Designing a minibinder against a YjcQ family protein from Terribacillus saccharophilus

Target sequence: MLIALYTEYQKDIPIMGSITSELIGLDQAQFNFVLSKLNDAGLITNIKVHYTKTTAYPLIVYHNVSLTPLGIAFVEEKLGINPYEDGEEKSKSRK

Starting binder, 85 residues: SEEEEKLLEDVLEDLEKFKYLIESQKDYVKEGSIESKQSVRGMYTDFVSELKKIEKKVKDKKIKYKIKEIIKMLDKMYIKVMNNQ

The predicted pose of the binder on its target:
């Protein structure tokens, strides 16, 4: 999910609503739970989460979900993308 | 029962969370936000589904009636937000 959000977020005109549960292959409850976890970790924003005692998943609403700077860095690290180091540093251990 | 009174108290607490969240989205829904509509619908359907399960399980008729009234309240809030665009 976070990679899909990252890919859309990097576009000149992002349409974050296009990143749906159907696109990700999750049901809506699973999708919302994953969003709540990403929000708790500080990786996304523009989501409101309230944890509950009577529902299996938190109550959640969102509009124009975005990645935080931490979320961007997290995705780039997981993908092995390091634009600052790859663009600035040449590997001295090889070259 | 004391257990069922606690369950109703938890329902009422979660109802206040629902009220806050749905109110926060009403302007976005009115403006046609697909994300906001999807998230409000998802939240509503999940909570109503859980309340119906709780209503069936509860034996105290007073508590069962209160849960039914809460479900009606959710329905009313949902319809108001989704149809008053």
């Amino acid at each position: 999910m976070l990679i899909a959000l990252y890919t859309e977020y990097q576009k000149d005109i992002p349409i974050m609503g296009s990143i749906t549960s159907e696109l990700i292959g999750l049901d809506q409850a699973q999708f919302n739970f994953v969003l709540s976890k990403l929000n708790d970790a500080g990786l996304i924003t523009n989501i409101k989460v309230h944890y509950t005692k009577t529902t299996a998943y938190p109550l959640i609403v969102y509009h124009n979900v975005s990645l935080t700077p931490l979320g961007i860095a997290f995705v780039e690290e997981k993908l092995g993308i390091n634009p600052y180091e790859d663009g600035e540093e040449k590997s001295k251990s090889r070259k | 029962s004391e257990e069922e009174e606690k369950l109703l108290e938890d329902v009422l607490e979660d109802l206040e969370k629902f009220k806050y969240l749905i109110e926060s989205q009403k302007d976005y829904v009115k403006e046609g936000s697909i994300e906001s509509k999807q998230s409000v619908r998802g939240m509503y359907t999940d909570f109503v589904s859980e309340l119906k399960k709780i209503e069936k399980k509860v034996k105290d008729k007073k508590i069962k009636y209160k849960i039914k009234e809460i479900i009606k309240m959710l329905d009313k809030m949902y319809i108001k937000v989704m149809n008053n665009q």

The site centers on the target's stretch from H50 to V65, which runs through two strands and the loop between them, with M16, G17, Q28 and N32 nearby. Binder helix 1 lies along the target's H50 to T54 and reaches L59, V61 and H63. Helix 2 runs from the target's G17 and Y62 across to T55. Every structure and outcome here comes from a predictive model, and no binding has been measured. Swaps always refer to binder residues, and each step is compared with the current lead.

Step 1, E13→D + I34→L + E35→Q, performs about the same as the starting design in silico. On helix 1, D13 keeps the salt bridge to target K53. On helix 2, L34 reaches target T20, and Q35 adds hydrogen bonds to the backbone of target M16, I19 and V65. The extra contacts bring no net gain, so the starting design stays.

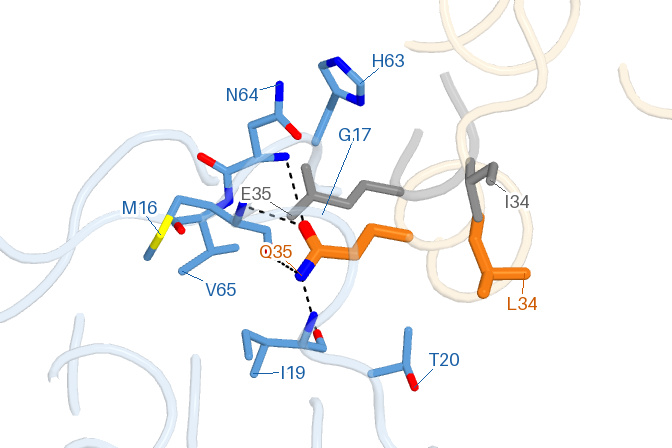
Binder swaps E35→Q and I34→L near target M16, G17, T20 and N64, with old side chains gray, new ones orange and target residues blue. In every panel, a dashed line is a polar contact in that particular model; the description keeps to bonds found in a majority of the models.

Step 2, S33→D + S36→A + D46→N, is favored by the calculation. Binder D33, in the loop, still hydrogen bonds to target H63, while A36 loses a backbone bond to target Y62. On helix 2, D46 only grazed the target, but N46 rests against its Y57 and hydrogen bonds to the backbone of Y57 and P58. An amide can donate to backbone carbonyls where a carboxylate cannot, a plausible contribution, though the swaps are not separated here. All three enter the current lead.

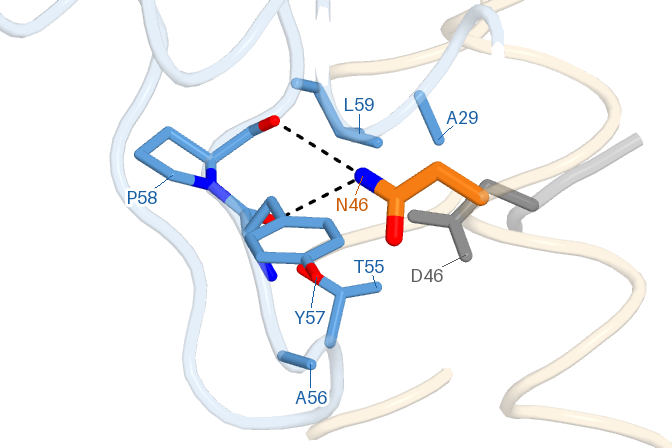
Binder D46→N beside target A56, Y57 and P58.

Step 3, E50→K, underperforms badly in silico. Binder E50, on helix 2, lay against target T55 and A56; the lysine keeps only T55. The salt bridge from binder D10 to target K53 also disappears. A long, positive side chain may sit poorly by a loop that already carries a lysine.

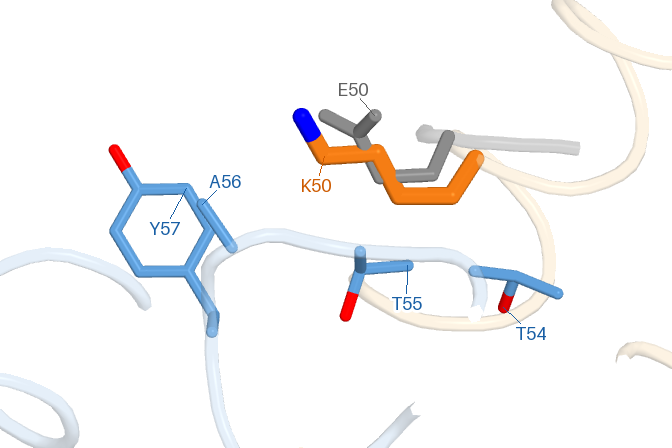
Binder E50→K beside target T55 and A56.

Step 4, E35→Q + N46→K + E50→A, is less likely to bind, by the model. Binder K46 gives up the backbone bonds to target Y57 and P58 and touches target A29 instead. Q35 still bonds to the backbone of target N64 and V65, and A50 reaches only target T55. Losing the asparagine's bonds is a likely cost, but the blame cannot be assigned to one swap.

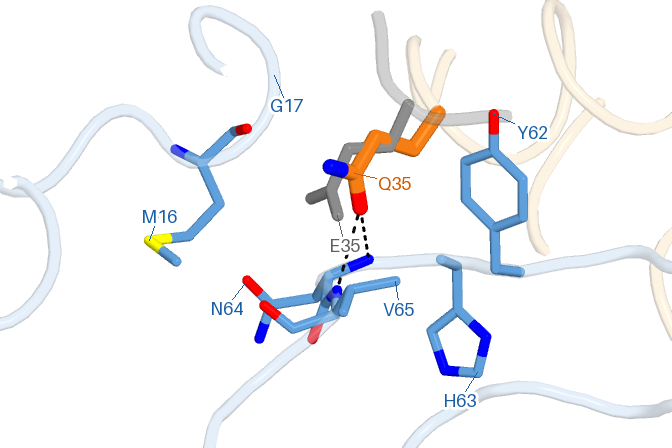
Binder E35→Q near target M16, Y62, N64 and V65.

Step 5, D14→E + L21→E, is strongly disfavored by the calculation. The model cannot place this binder reliably, so there are no new contacts to read. Both positions are on helix 1: D14 hydrogen bonded to the target loop at K53 and T54, and L21 covered target H50, L59 and V61. A charge on that largely nonpolar patch is probably costly, and the longer acid may also misfit the loop.

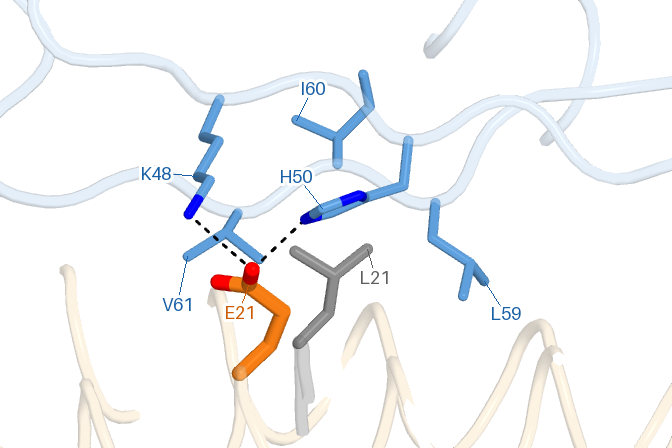
Binder L21→E at target K48, H50, L59 and V61.

Step 6, E13→Q + E35→A + R41→D, is much less likely to bind, by the model. Each swap removes a polar link. Binder Q13 cannot form the salt bridge to target K53, A35 has no side-chain group to bond with the backbone of target N64 and V65, and D41, on helix 2, loses the arginine's hydrogen bond to target Q28.

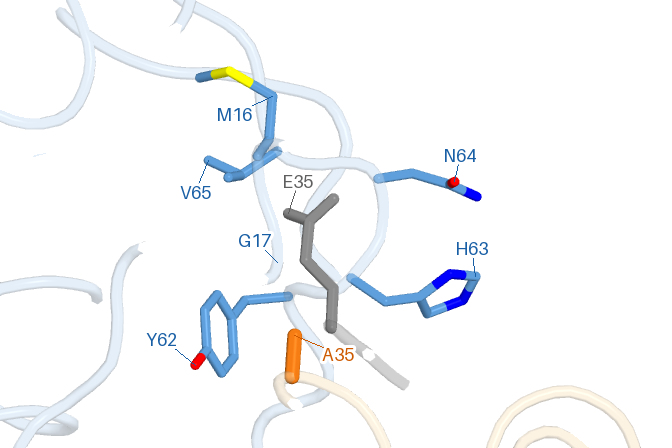
Binder E35→A near target Y62, H63, N64 and V65.

Step 7, F18→M + Q38→N + I54→L, leaves the calculation essentially unmoved. Binder position 18 skims target L59 either way, and position 54 loses only a faint touch on target T54. On helix 2, the shorter N38 drops a bond to the backbone of target G17 but contacts target Q28 and N32, perhaps an even trade. The current lead is kept.

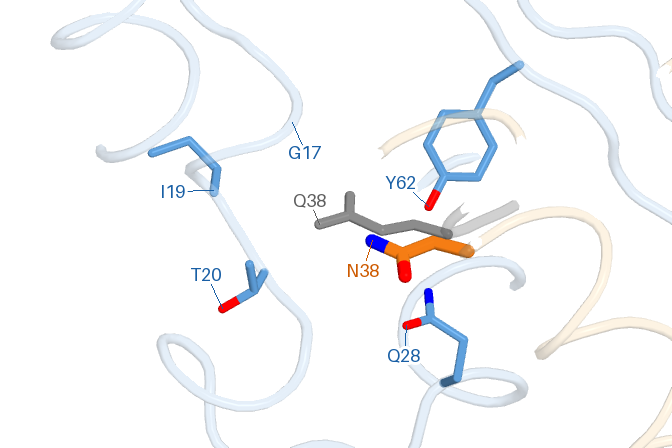
Binder Q38→N near target G17, Q28 and Y62.

Step 8, E35→L + R41→V, underperforms by a wide margin in silico. Binder L35 lies against the same target residues as the glutamate, M16, G17, Y62 and H63, but makes no bonds to the N64 and V65 backbone. V41 no longer reaches target Q28. Nonpolar contact seems a poor substitute for these hydrogen bonds, although both positions change at once.

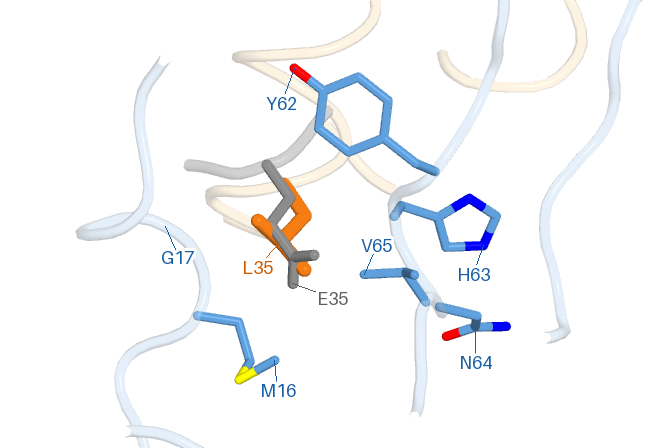
Binder E35→L against target M16, G17, Y62 and H63.

Step 9, E35→Q alone, outperforms the current lead in silico. Glutamine keeps the backbone bonds to target N64 and V65 and now also nestles against V65, while binder Q25 gains a bond to the backbone of target Y62. A neutral amide can both donate and accept, and is likely easier to bury than a charge. The swap is carried forward. Its benefit did not show in steps 1 and 4, where the accompanying swaps or the different background may have masked it.

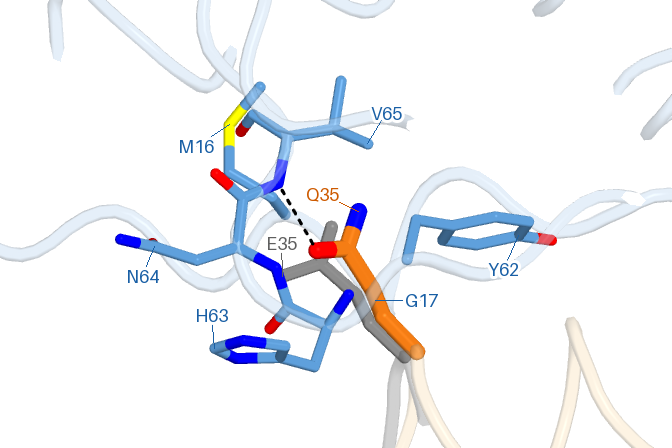
Binder E35→Q beside target M16, H63, N64 and V65.

Step 10, V11→I, is about as likely to bind as the current lead, by the model. Either side chain on helix 1 leans on target T54, and the added carbon finds no new partner. Valine stays.

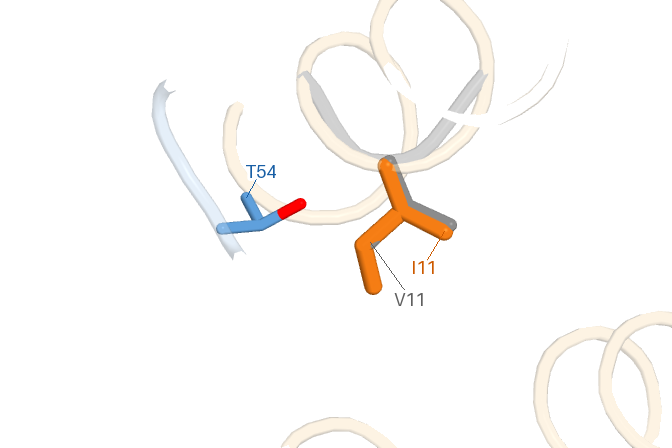
Binder V11→I next to target T54.

The calculation disfavors step 11, N46→D. Binder D46 still bonds to the backbone of target A56 and Y57, but loses the bond to P58 and no longer rests against Y57. Proline has no backbone NH, so bonding to it takes a donor, which aspartate lacks. This single reversal supports the idea that N46 helped in step 2.

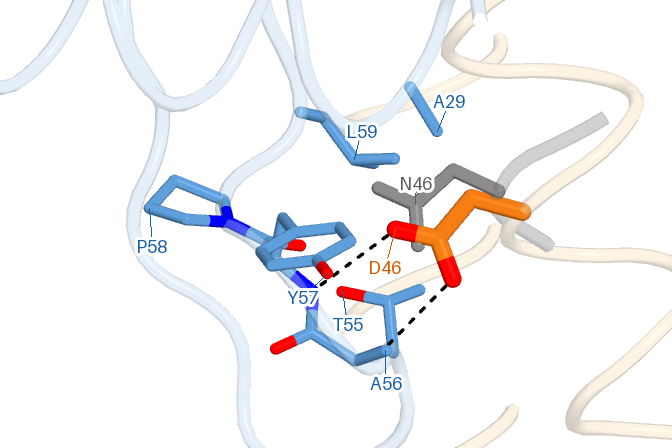
Binder N46→D beside target A56, Y57 and P58.

Step 12, D14→E, is far less likely to bind, by the model. Binder D14 bonded to the backbone of target K53 and T54 and to the T54 side chain; glutamate keeps only the K53 bond. The charge is unchanged, so the extra methylene probably carries the carboxylate out of register with the loop. This swap alone could explain much of the drop in step 5.

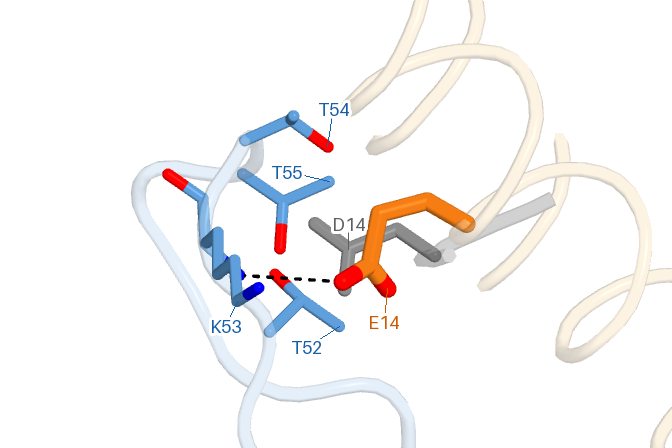
Binder D14→E at target T52, K53 and T54.

Step 13, K17→R + E50→S, is favored by the calculation. On helix 1, R17 bonds to the backbone of target Y51, just as the lysine did. Binder S50 stays against target T55 and adds a hydrogen bond to the A56 backbone, suggesting that a small hydroxyl suits this spot. That is the more visible change, but neither swap is tested alone. Both join the current lead.

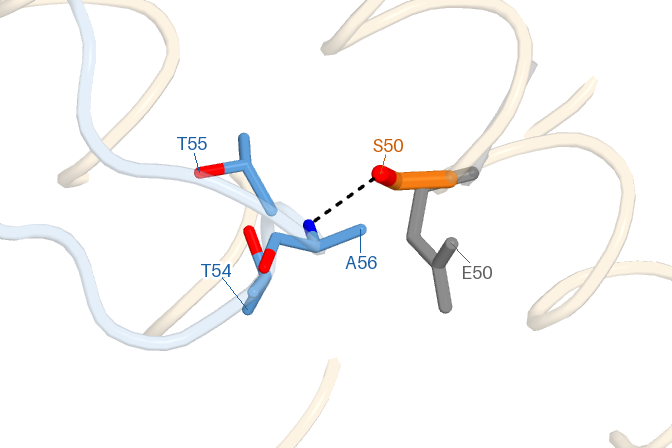
Binder E50→S beside target T54, T55 and A56.

Step 14, I34→E + N46→Q, underperforms severely in silico. Binder E34 still touches target G17, now with a charge. Q46 keeps the backbone bond to target Y57 but misses P58, and binder S50 shifts its bond from target A56 to T54. The longer amide may fit the loop less well, though the new acid could share the cost.

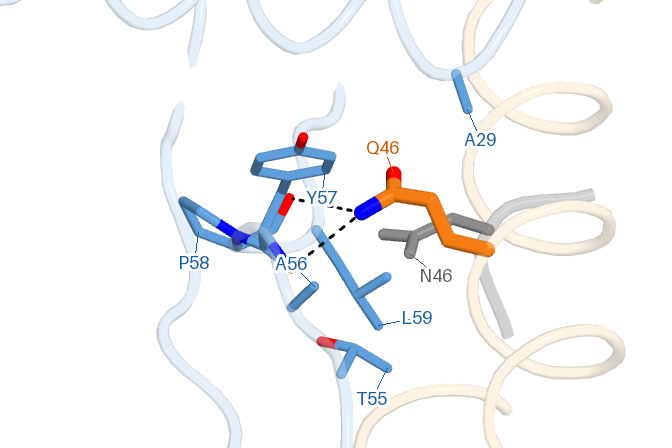
Binder N46→Q near target A56, Y57 and P58.

Step 15, E13→D + Y28→K + Q85→N, is heavily disfavored by the calculation. Binder D13 preserves the salt bridge to target K53, and terminal position 85 has no lasting target contact in either form. On helix 1, Y28 both lay against target H63 and hydrogen bonded to it, whereas K28 hardly reaches it. Neighboring contacts to target V61 and Y62 also go, making the lost tyrosine the likeliest cause.

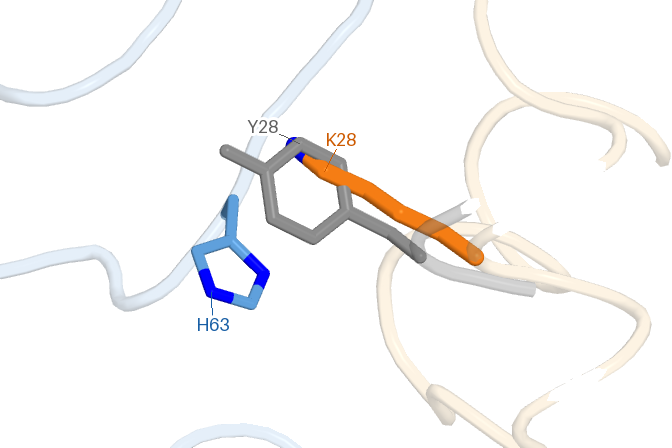
Binder Y28→K next to target H63.

By the model, step 16, R41→W + G42→A, is much less likely to bind. Binder W41 meets target Q28 as the arginine did, and A42 now presses on it too, where glycine only brushed target Q28, A29 and N32. On helix 1, R17 loses its bond to target Y51. Added bulk on helix 2 may shift the whole binder, but the contacts do not fully explain so large a drop.

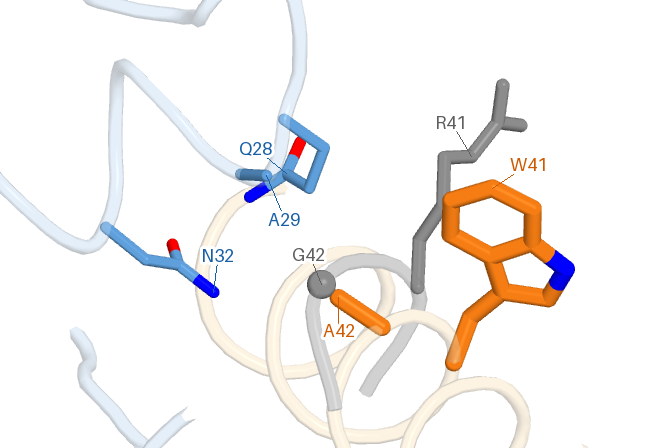
Binder R41→W and G42→A facing target Q28, A29 and N32.

Step 17, K6→R + D10→E, roughly ties the current lead in silico. Binder K6 put a positive charge near target K53, and R6 stays clear of it. E10 still touches that lysine but loses the salt bridge. Relieved repulsion and lost attraction may cancel, and neither swap is kept.

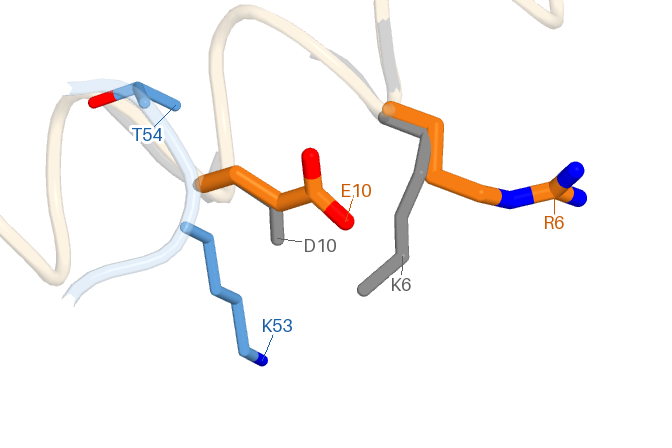
Binder K6→R and D10→E near target K53 and T54.

Step 18, Q35→L + A36→L, is sharply disfavored by the calculation. Binder L35 loses the backbone bonds to target N64 and V65 along with contact to M16 and Y62, while L36 only skims target V61, Y62 and H63. Binder Y28 also loses its bond to target H63. As in step 8, leucine appears unable to replace a polar group at position 35.

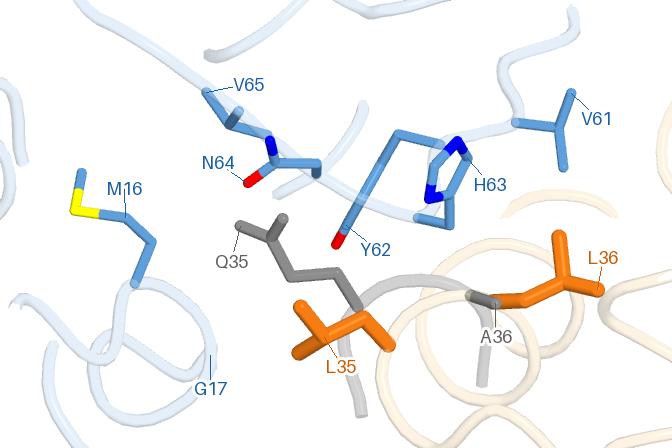
Binder Q35→L and A36→L near target Y62, H63, N64 and V65.

Step 19, Q35→E + I54→K, underperforms in silico. Binder E35 retains the backbone bonds to target N64 and V65 but no longer lies snugly against M16 and V65, and the bonds from binder Q25 and Y28 to target Y62 and H63 are lost. Binder K54 gains contact with target T54. The result agrees with the preference for glutamine in step 9, though the lysine may contribute.

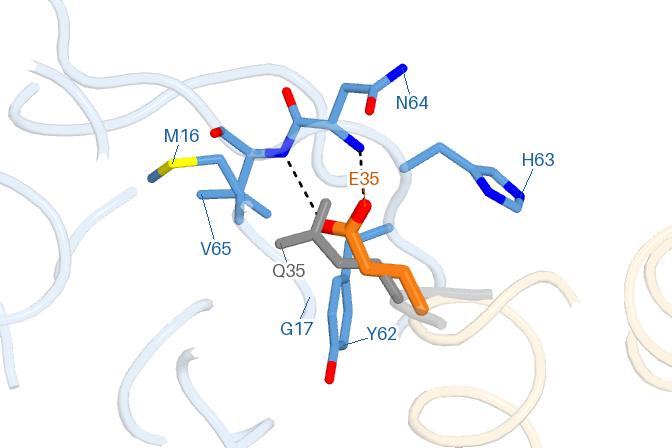
Binder Q35→E beside target M16, Y62, N64 and V65.

The best design overall is the one from step 13, carrying K17→R + S33→D + E35→Q + S36→A + D46→N + E50→S. It is strongly favored over the start by the calculation, and its interface is predicted with confidence.

Final binder: SEEEEKLLEDVLEDLERFKYLIESQKDYVKEGDIQAKQSVRGMYTNFVSSLKKIEKKVKDKKIKYKIKEIIKMLDKMYIKVMNNQ

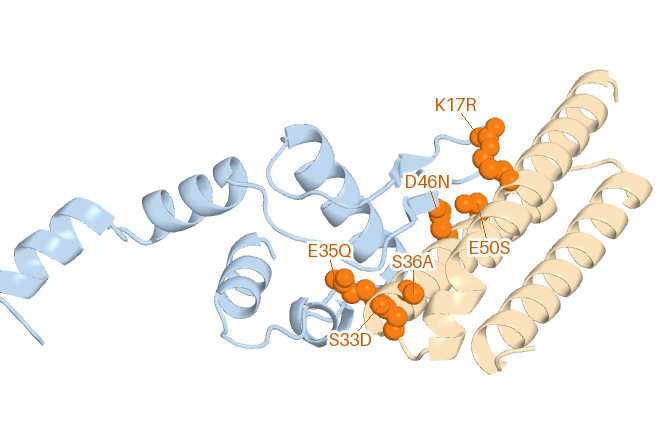
The final complex, with the target pale blue, the binder pale orange and side chains that differ from the start as orange spheres.

The predictions favor a binder that meets this target's exposed backbone with polar side chains of the right length. Single swaps give the clearest evidence: aspartate at binder position 14 for the target's K53 and T54, glutamine at 35 for its N64 and V65, and asparagine at 46 for its Y57 and P58. Serine at 50, bonding to target A56, is favored together with arginine at 17, bonding to target Y51.

Around these, the favored design keeps nonpolar L21 and M43 over the target's L59 and V61, Y28 against target H63, and acids at 10 and 13 near target K53. The M43 contact is never tested, and the others are changed only in combination. Conservative swaps at binder positions 11, 18, 38 and 54 appear tolerated.

The calculation disfavors a longer acid at binder position 14, an acid at 35 or 46, and lysine at 50. On the weaker evidence of combined swaps, it also argues against a nonpolar residue at 35, a charge at 21, a longer side chain at 46, replacing Y28 or R41, and added bulk at 42.